Designing a minibinder against Vibrio ribosome recycling factor

The target is a Vibrio protein annotated as ribosome recycling factor. The site of interest is mostly helical and mixes charged with hydrophobic side chains, running from Arg55 to Met130 at the end of the chain.

Target sequence: MSKNKITVPLPSLIHRIGGENAKRAKSIALQHQAELKRIRRSRNWQVAADFENLRAFSAALIERDHETYLFIIKKIDERVETLREQHLPMSEQLSALILANPNITLAELMERTNCTLAQARTARFEADIM

The binder has 86 residues and four helices.

Starting binder: SRARRRARRTFFEFMEEARKLGAFLLLEYYIAKGRRRRRRGGGRERREALAEGMREHLKAARSMLSKEDIDKLSRLYEAFRRAVAQ

Predicted starting complex, target first:
Amino acid sequence: MSKNKITVPLPSLIHRIGGENAKRAKSIALQHQAELKRIRRSRNWQVAADFENLRAFSAALIERDHETYLFIIKKIDERVETLREQHLPMSEQLSALILANPNITLAELMERTNCTLAQARTARFEADIM
Amino acid sequence: SRARRRARRTFFEFMEEARKLGAFLLLEYYIAKGRRRRRRGGGRERREALAEGMREHLKAARSMLSKEDIDKLSRLYEAFRRAVAQ
């Protein structure tokens, strides 16, 4: 069982973006090792992927047409923020390590803190902004 | 420097607002896009690329956010630009 697999619920996707756009989004998701599928006998859809692939999928949707895919982009964003909030003390630890050693690698961050790859990448992104 | 601390604080506030508004991945995308255009450079070039990413994010976010929220992000963007210019 993958420790990094994330599932993002997309309730009533077809009503929000339409069938053609959902079909296109499903194709784009496959290009990024993400699985966008309808929940059997439901109006609800979901997309499942590890954190890196969800970010890549979101970026591809933004590049293609952020207005059309806004619903999916926001749902992925909400899930990512929820996960971040659950790990706020970890994010502070990672920030401190990066400030102390700006050249620290993602692997070193994960080894020292037992964080996920997703957490380490987020901390590096925030540190590298300034 | 005082200007750099102000720029950092202002960017952090902008980023936290984007998170609250469900617009963080959009911001991340445009910042990354701006970095891809940047050649190897110092802190000034990094801050300029960041400002460009924030500007592009605001343009895209107009379709997803309320006028009030856009105005708030715009004020933070302008404060960042002023701090970077010093």

All structures and binding effects here come from computer prediction, not from experiments. Each step makes substitutions in the binder and is compared with the baseline, the best design so far.

Step 1: what does p.Leu25Tyr/p.Met64Gln do? Result: a large predicted loss, so the starting design stays. Leu25 in helix 2 rests against target Ile76 and Asp77, and Met64 in helix 3 against target Leu70 and Lys74. The variant has no reliable pose. Added bulk at 25 or polarity at 64 may disrupt the hydrophobic packing.

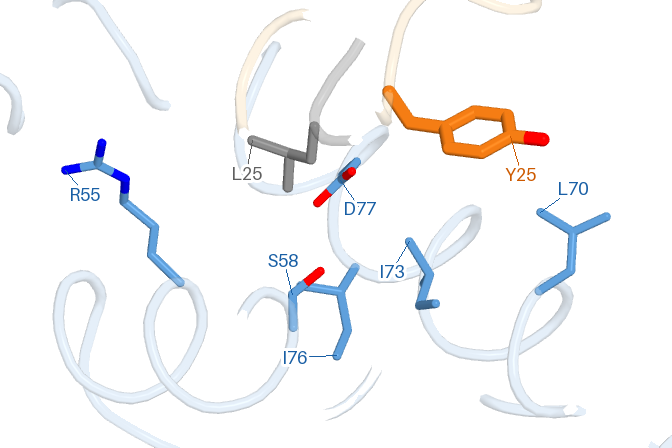
Binder p.Leu25Tyr near target Ile76 and Asp77, with the old side chain gray, the new one orange and target residues blue. Dashes in these pictures mark polar contacts in a single prediction; the text follows the consensus of the predictions, so the two can differ.

Step 2: how does p.Ser63Ala/p.Phe80Tyr fare? Result: a predicted gain, and a new baseline. Ala63 in helix 3 touches target Glu67 just as serine did, while position 80 in helix 4 gives up its faint contact with target Met130. The contacts do not explain the gain, though alanine generally favors a helix more than serine does.

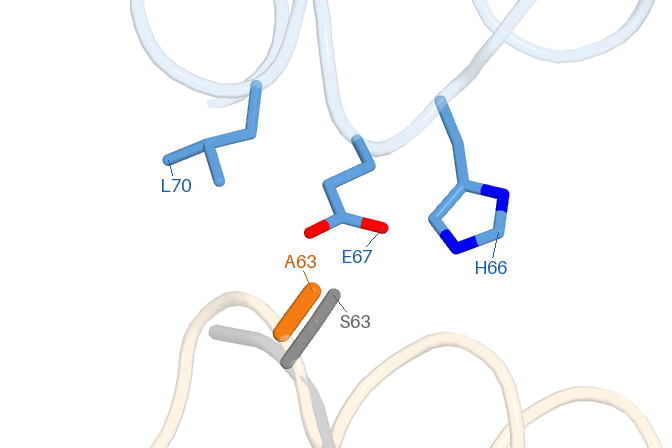
Binder p.Ser63Ala beside target His66, Glu67 and Leu70.

Step 3: what about p.Leu26Met/p.Arg46Tyr? Result: predicted binding suffers a large loss, and the pair is dropped. Met26 in helix 2 keeps leucine's contact with target Ile62, and Tyr46 in helix 3 newly reaches target Met130. But the pose shifts, and the binder loses packing against target Glu67, Lys74 and Arg84, which may outweigh the addition.

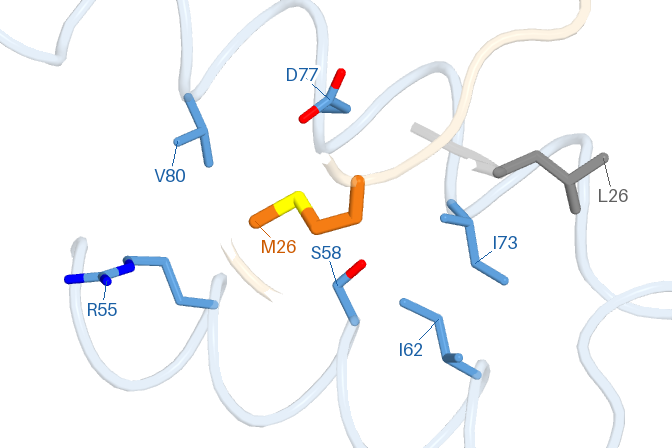
Binder p.Leu26Met near target Ile62 and Ile73, with the old binder overlaid on the new pose.

Step 4: what follows from p.Arg38Trp/p.Gly43Ile/p.His57Phe? Result: the prediction shows a gain, and all three are carried forward. Trp38 and Phe57 make no lasting target contact, and Ile43, in a loop, only grazes target Ile129. The pose shifts, letting binder Arg8 pack against target Ala127 and form a salt bridge with Asp128. The benefit may be indirect, and no single substitution can claim it.

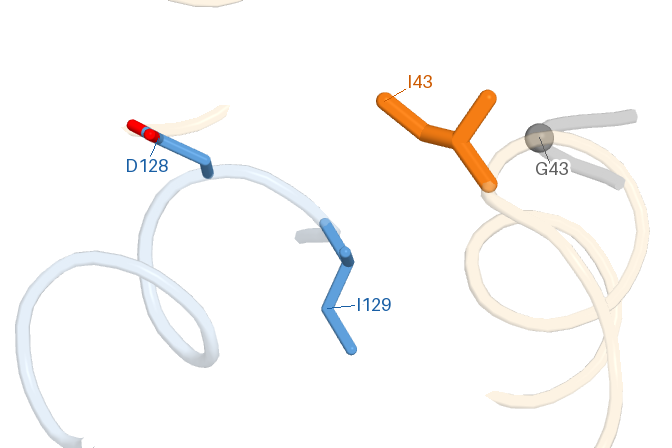
Binder p.Gly43Ile near target Asp128 and Ile129.

Step 5: does p.Tyr29Phe/p.Arg46Tyr change anything? Result: predicted binding holds level, and the baseline stays. Phe29 in helix 2 cannot keep tyrosine's hydrogen bond to target Glu63, but its ring still covers target Ala59, Ile62 and Glu63, suggesting the hydroxyl is dispensable. Tyr46 leans on target Ile129, as arginine now does.

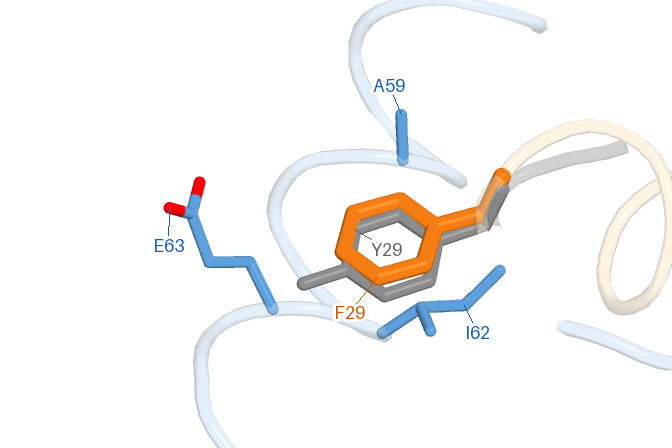
Binder p.Tyr29Phe with target Ala59, Ile62 and Glu63.

Step 6: what happens with p.Phe12Tyr/p.Arg46Phe/p.Arg81Lys? Result: no clear predicted change, so none is kept. Tyr12 in helix 1 retains contact with target Leu99 but lets go of Ala100. Phe46 takes over arginine's packing on target Ile129, so that contact appears not to need a charge. Binder position 81 stays off the interface.

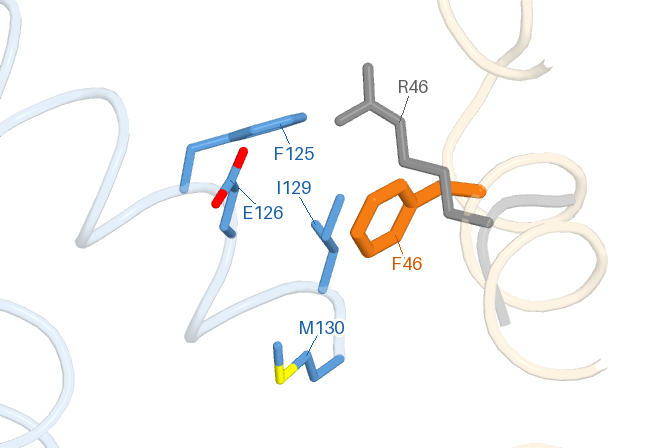
Binder p.Arg46Phe among target Phe125, Glu126, Ile129 and Met130.

Step 7: where does p.Arg4Glu/p.Leu26Thr/p.Ala60Pro lead? Result: to a large predicted loss, leaving the baseline in place. Glu4 in helix 1 loses arginine's light contact with target Asp128, whose charge it now shares. Thr26 still touches target Ile62 and adds His66. Pro60 loses alanine's backbone hydrogen bond to target His66, and proline may also distort helix 3. Any of the three could contribute.

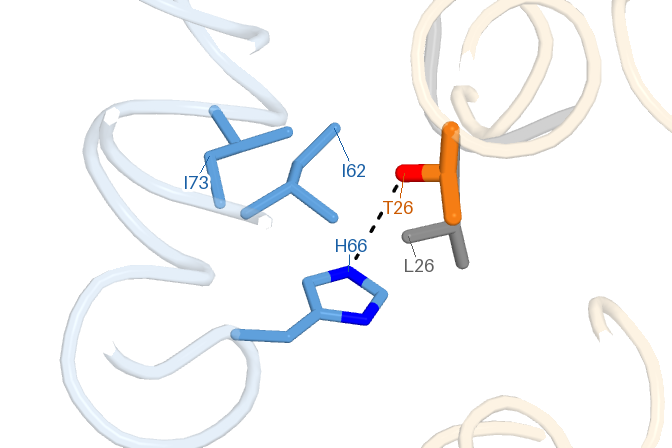
Binder p.Leu26Thr near target Ile62, His66 and Ile73.

Step 8: how does p.Arg46Tyr/p.Val84Ile compare? Result: a predicted tie, and the baseline stands. Tyr46 extends arginine's contact with target Ile129 to include Met130, while binder position 84 in helix 4 remains clear of the target. The wider ring contact brings no evident benefit here.

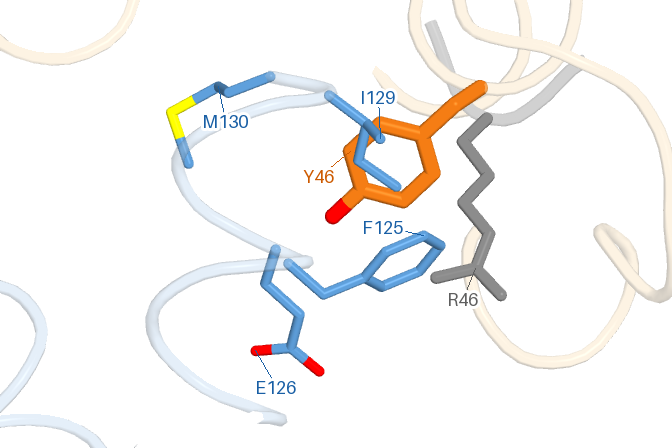
Binder p.Arg46Tyr beside target Ile129 and Met130.

Step 9: what is the effect of p.Arg8Lys/p.Arg19His/p.Tyr30Phe? Result: a large loss is predicted, and the set is discarded. In helix 1, Lys8 touches target Met130 but gives up arginine's packing on target Leu99 and Ala127 and its salt bridge to Asp128. His19 trades a salt bridge to target Glu81 for a hydrogen bond. Position 30 stays marginal. The lost charge pairs are a plausible cause.

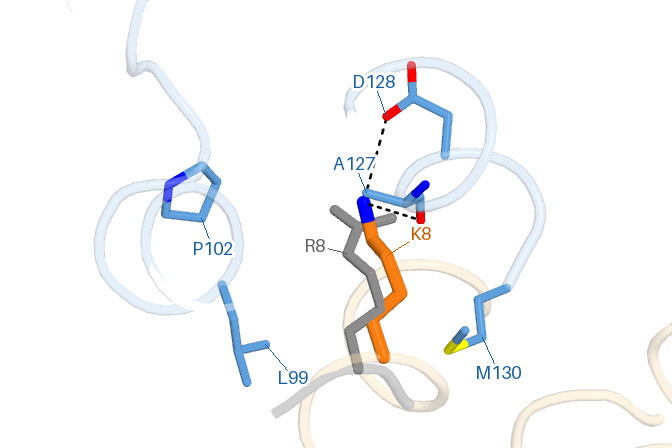
Binder p.Arg8Lys near target Leu99, Ala127, Asp128 and Met130.

Step 10: and p.Arg19Tyr/p.Tyr29Arg? Result: a large predicted loss, so the baseline holds. No dependable pose emerges. The pair removes both the charge that binder Arg19 offers target Glu81 and the ring that binder Tyr29 lays over target Ala59 and Ile62. A flexible, charged arginine probably suits that hydrophobic patch poorly, though its effect is not isolated.

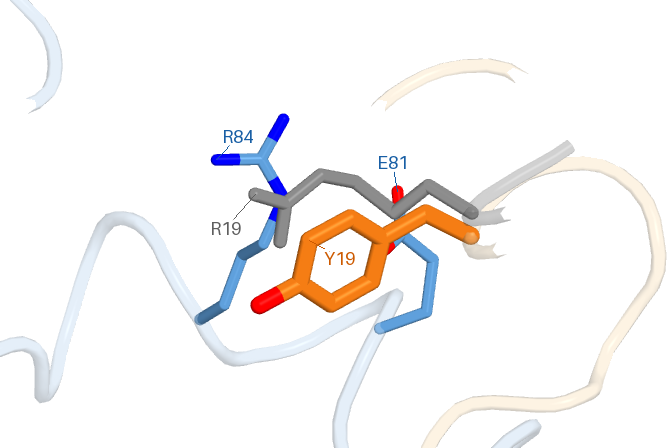
Binder p.Arg19Tyr near target Glu81 and Arg84, with the variant overlaid on the earlier design's pose.

Step 11: what does p.Leu26Met/p.Glu45Thr/p.Arg46Tyr bring? Result: a predicted gain, making this the baseline. Position 26 moves from target Ile62 to His66, and Tyr46 spreads from target Ile129 onto Glu126 and Met130. Thr45, in a loop, makes no steady contact. Binder Arg4 gains a hydrogen bond to the backbone of target Asp128, while binder Arg8 loses its salt bridge there. The same substitutions at 26 and 46 lost in step 3, so their effect seems to depend on Thr45, the step 4 changes, or both.

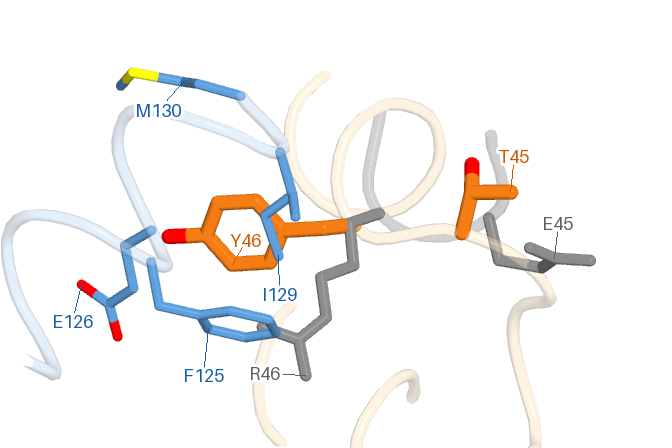
Binder p.Arg46Tyr and p.Glu45Thr near target Glu126, Ile129 and Met130.

Step 12: how does p.Arg19His/p.Met26Ile/p.Met64Phe do? Result: the predicted loss is large, and nothing carries over. His19 hydrogen-bonds to target Glu81 but no longer packs against it as arginine did. Ile26 leaves target His66 for Ile62 and Ile73. Phe64 keeps target Leu70 but loses Lys74. Long, flexible side chains may fit these spots better, although the three effects cannot be separated.

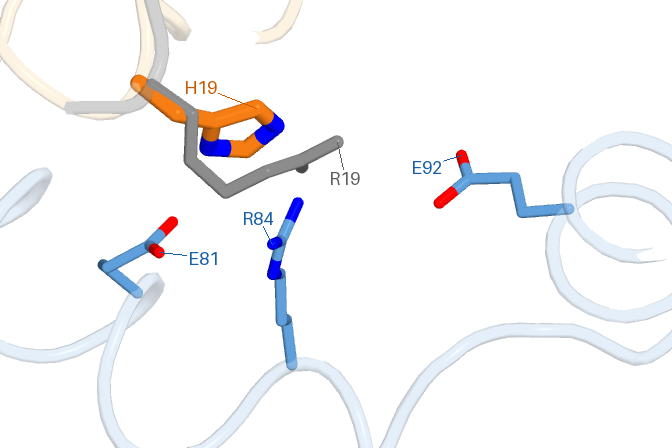
Binder p.Arg19His with target Glu81, Arg84 and Glu92.

Step 13: what comes of p.Tyr29Phe/p.Lys67Gln/p.Tyr77Lys? Result: predicted binding is about the same, as the baseline remains. Phe29 preserves the packing on target Ala59, Ile62 and Glu63. Binder positions 67 and 77, in helix 4, have no steady target contact before or after.

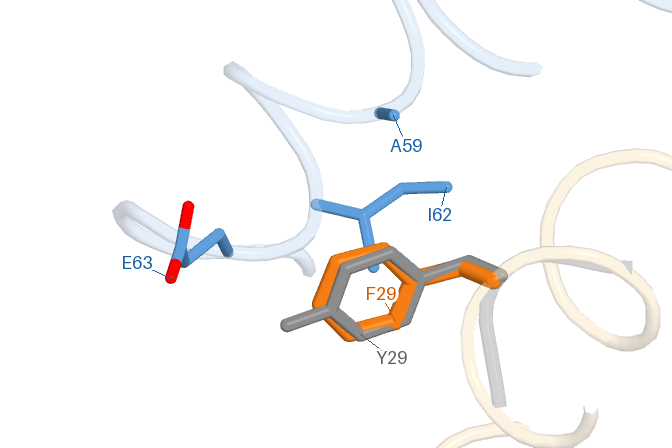
Binder p.Tyr29Phe against target Ala59, Ile62 and Glu63.

Step 14: what about p.Phe12Glu/p.Tyr29Phe? Result: neither gain nor loss is predicted, and the pair is not adopted. Glu12 abandons phenylalanine's contacts with target Ser95, Leu99 and Met130, while Phe29 packs as tyrosine did. The ring at 12 therefore seems to contribute less than its contacts suggest.

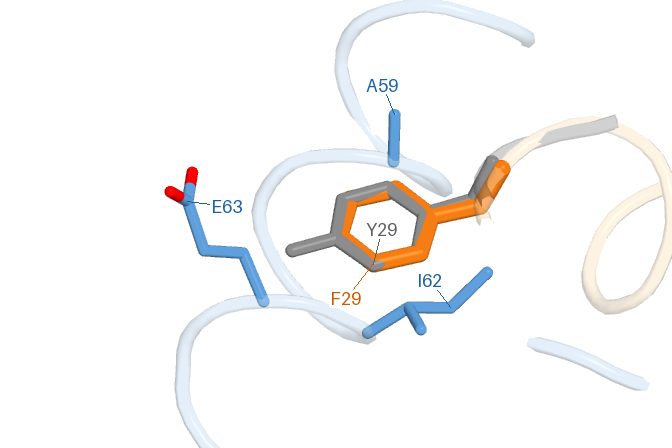
Binder p.Tyr29Phe facing target Ala59, Ile62 and Glu63.

Step 15: how does p.Phe12Glu/p.Tyr29Phe/p.Gly53Ala turn out? Result: level with the baseline in the prediction, so it is set aside. Glu12 only brushes target Ser95, and Phe29 keeps its usual partners. Position 53 in helix 3 has no steady target contact, and its added methyl makes no evident difference.

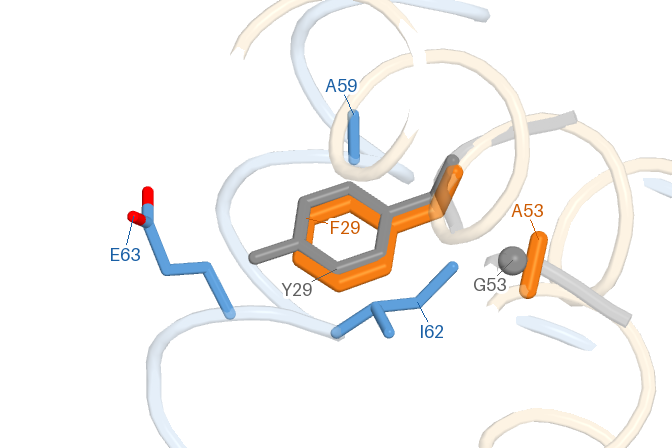
Binder p.Tyr29Phe and p.Gly53Ala, with target Ala59, Ile62 and Glu63.

Step 16: what does p.Tyr77Lys/p.Arg81Lys do? Result: little predicted change, and the baseline stays. Neither helix 4 position engages the target with its old or new side chain, which probably explains the tolerance.

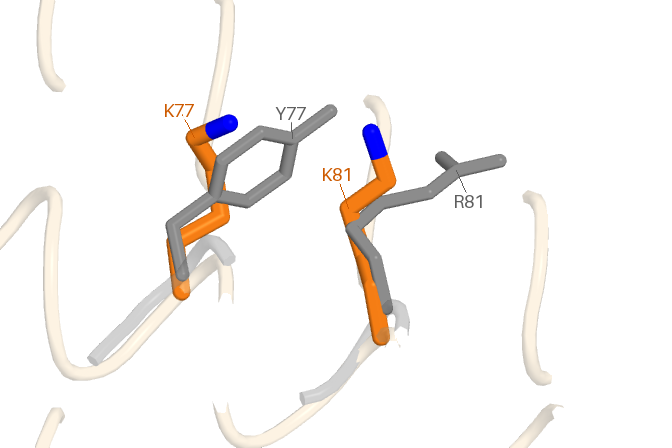
Binder p.Tyr77Lys and p.Arg81Lys, with no target residue close enough to draw.

Step 17: how does p.Tyr29Phe/p.Gly34Tyr/p.Val84Ile fare? Result: the prediction is essentially unchanged, and the set is not kept. Phe29 again covers target Ala59, Ile62 and Glu63. Binder Tyr34 and Ile84 add bulk without finding a partner on the target.

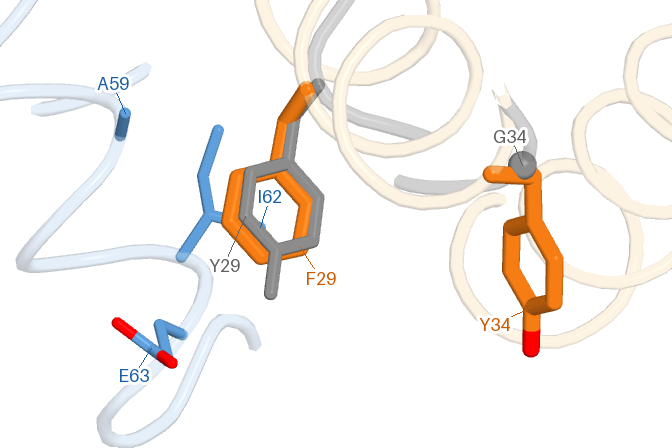
Binder p.Tyr29Phe and p.Gly34Tyr, with target Ala59, Ile62 and Glu63.

The best design is the one from step 11, which also carries the substitutions of steps 2 and 4. It shows a large predicted gain over the start, and its modelled interface is confident.

Final binder: SRARRRARRTFFEFMEEARKLGAFLMLEYYIAKGRRRWRRGGIRTYREALAEGMREFLKAARAMLSKEDIDKLSRLYEAYRRAVAQ

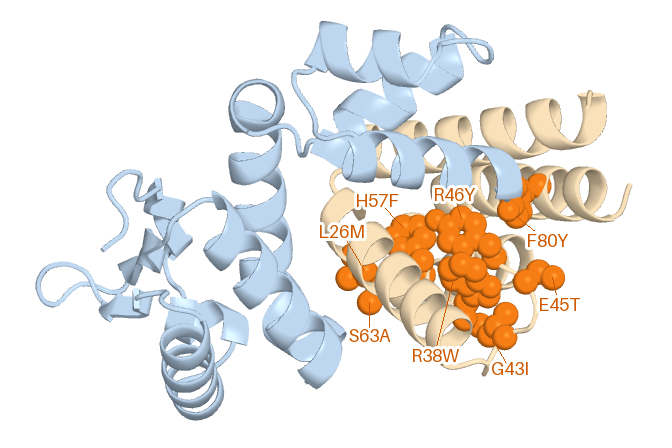
The final complex, with the target pale blue, the binder pale orange and side chains that differ from the start as orange spheres.

So what does this target want? Every step combines substitutions, so the lessons for single positions are inferences. Along the target's helical face, the predictions favor binder Leu25 against target Ile76, Asp77 and Val80, an aromatic ring at binder 29 over target Ala59 and Ile62, and Met64 against target Leu70 and Lys74. Binder Arg19 lies along target Glu81, and Glu28 pairs with target Arg55. Backbone hydrogen bonds join binder Phe24 and Leu25 to target Asp77, and binder Ala60 to target His66, which Met26 also touches.

At the target's tail, the favored design wraps Ile129 and Met130 in large side chains, including binder Phe11, Trp38, Tyr46 and Leu50, while binder Arg4, Arg8 and Arg47 hydrogen-bond to the target backbone. Binder position 12 and the tested helix 4 positions look forgiving.

The predictions argue against replacing binder Arg19 or Met64, enlarging Leu25, putting a charge at 29 or placing proline at 60. Glutamate at 4, lysine at 8 and threonine or isoleucine at 26 also appear only in predicted losses. Even the favored Met26 and Tyr46 belong to a predicted gain only in a suitable background.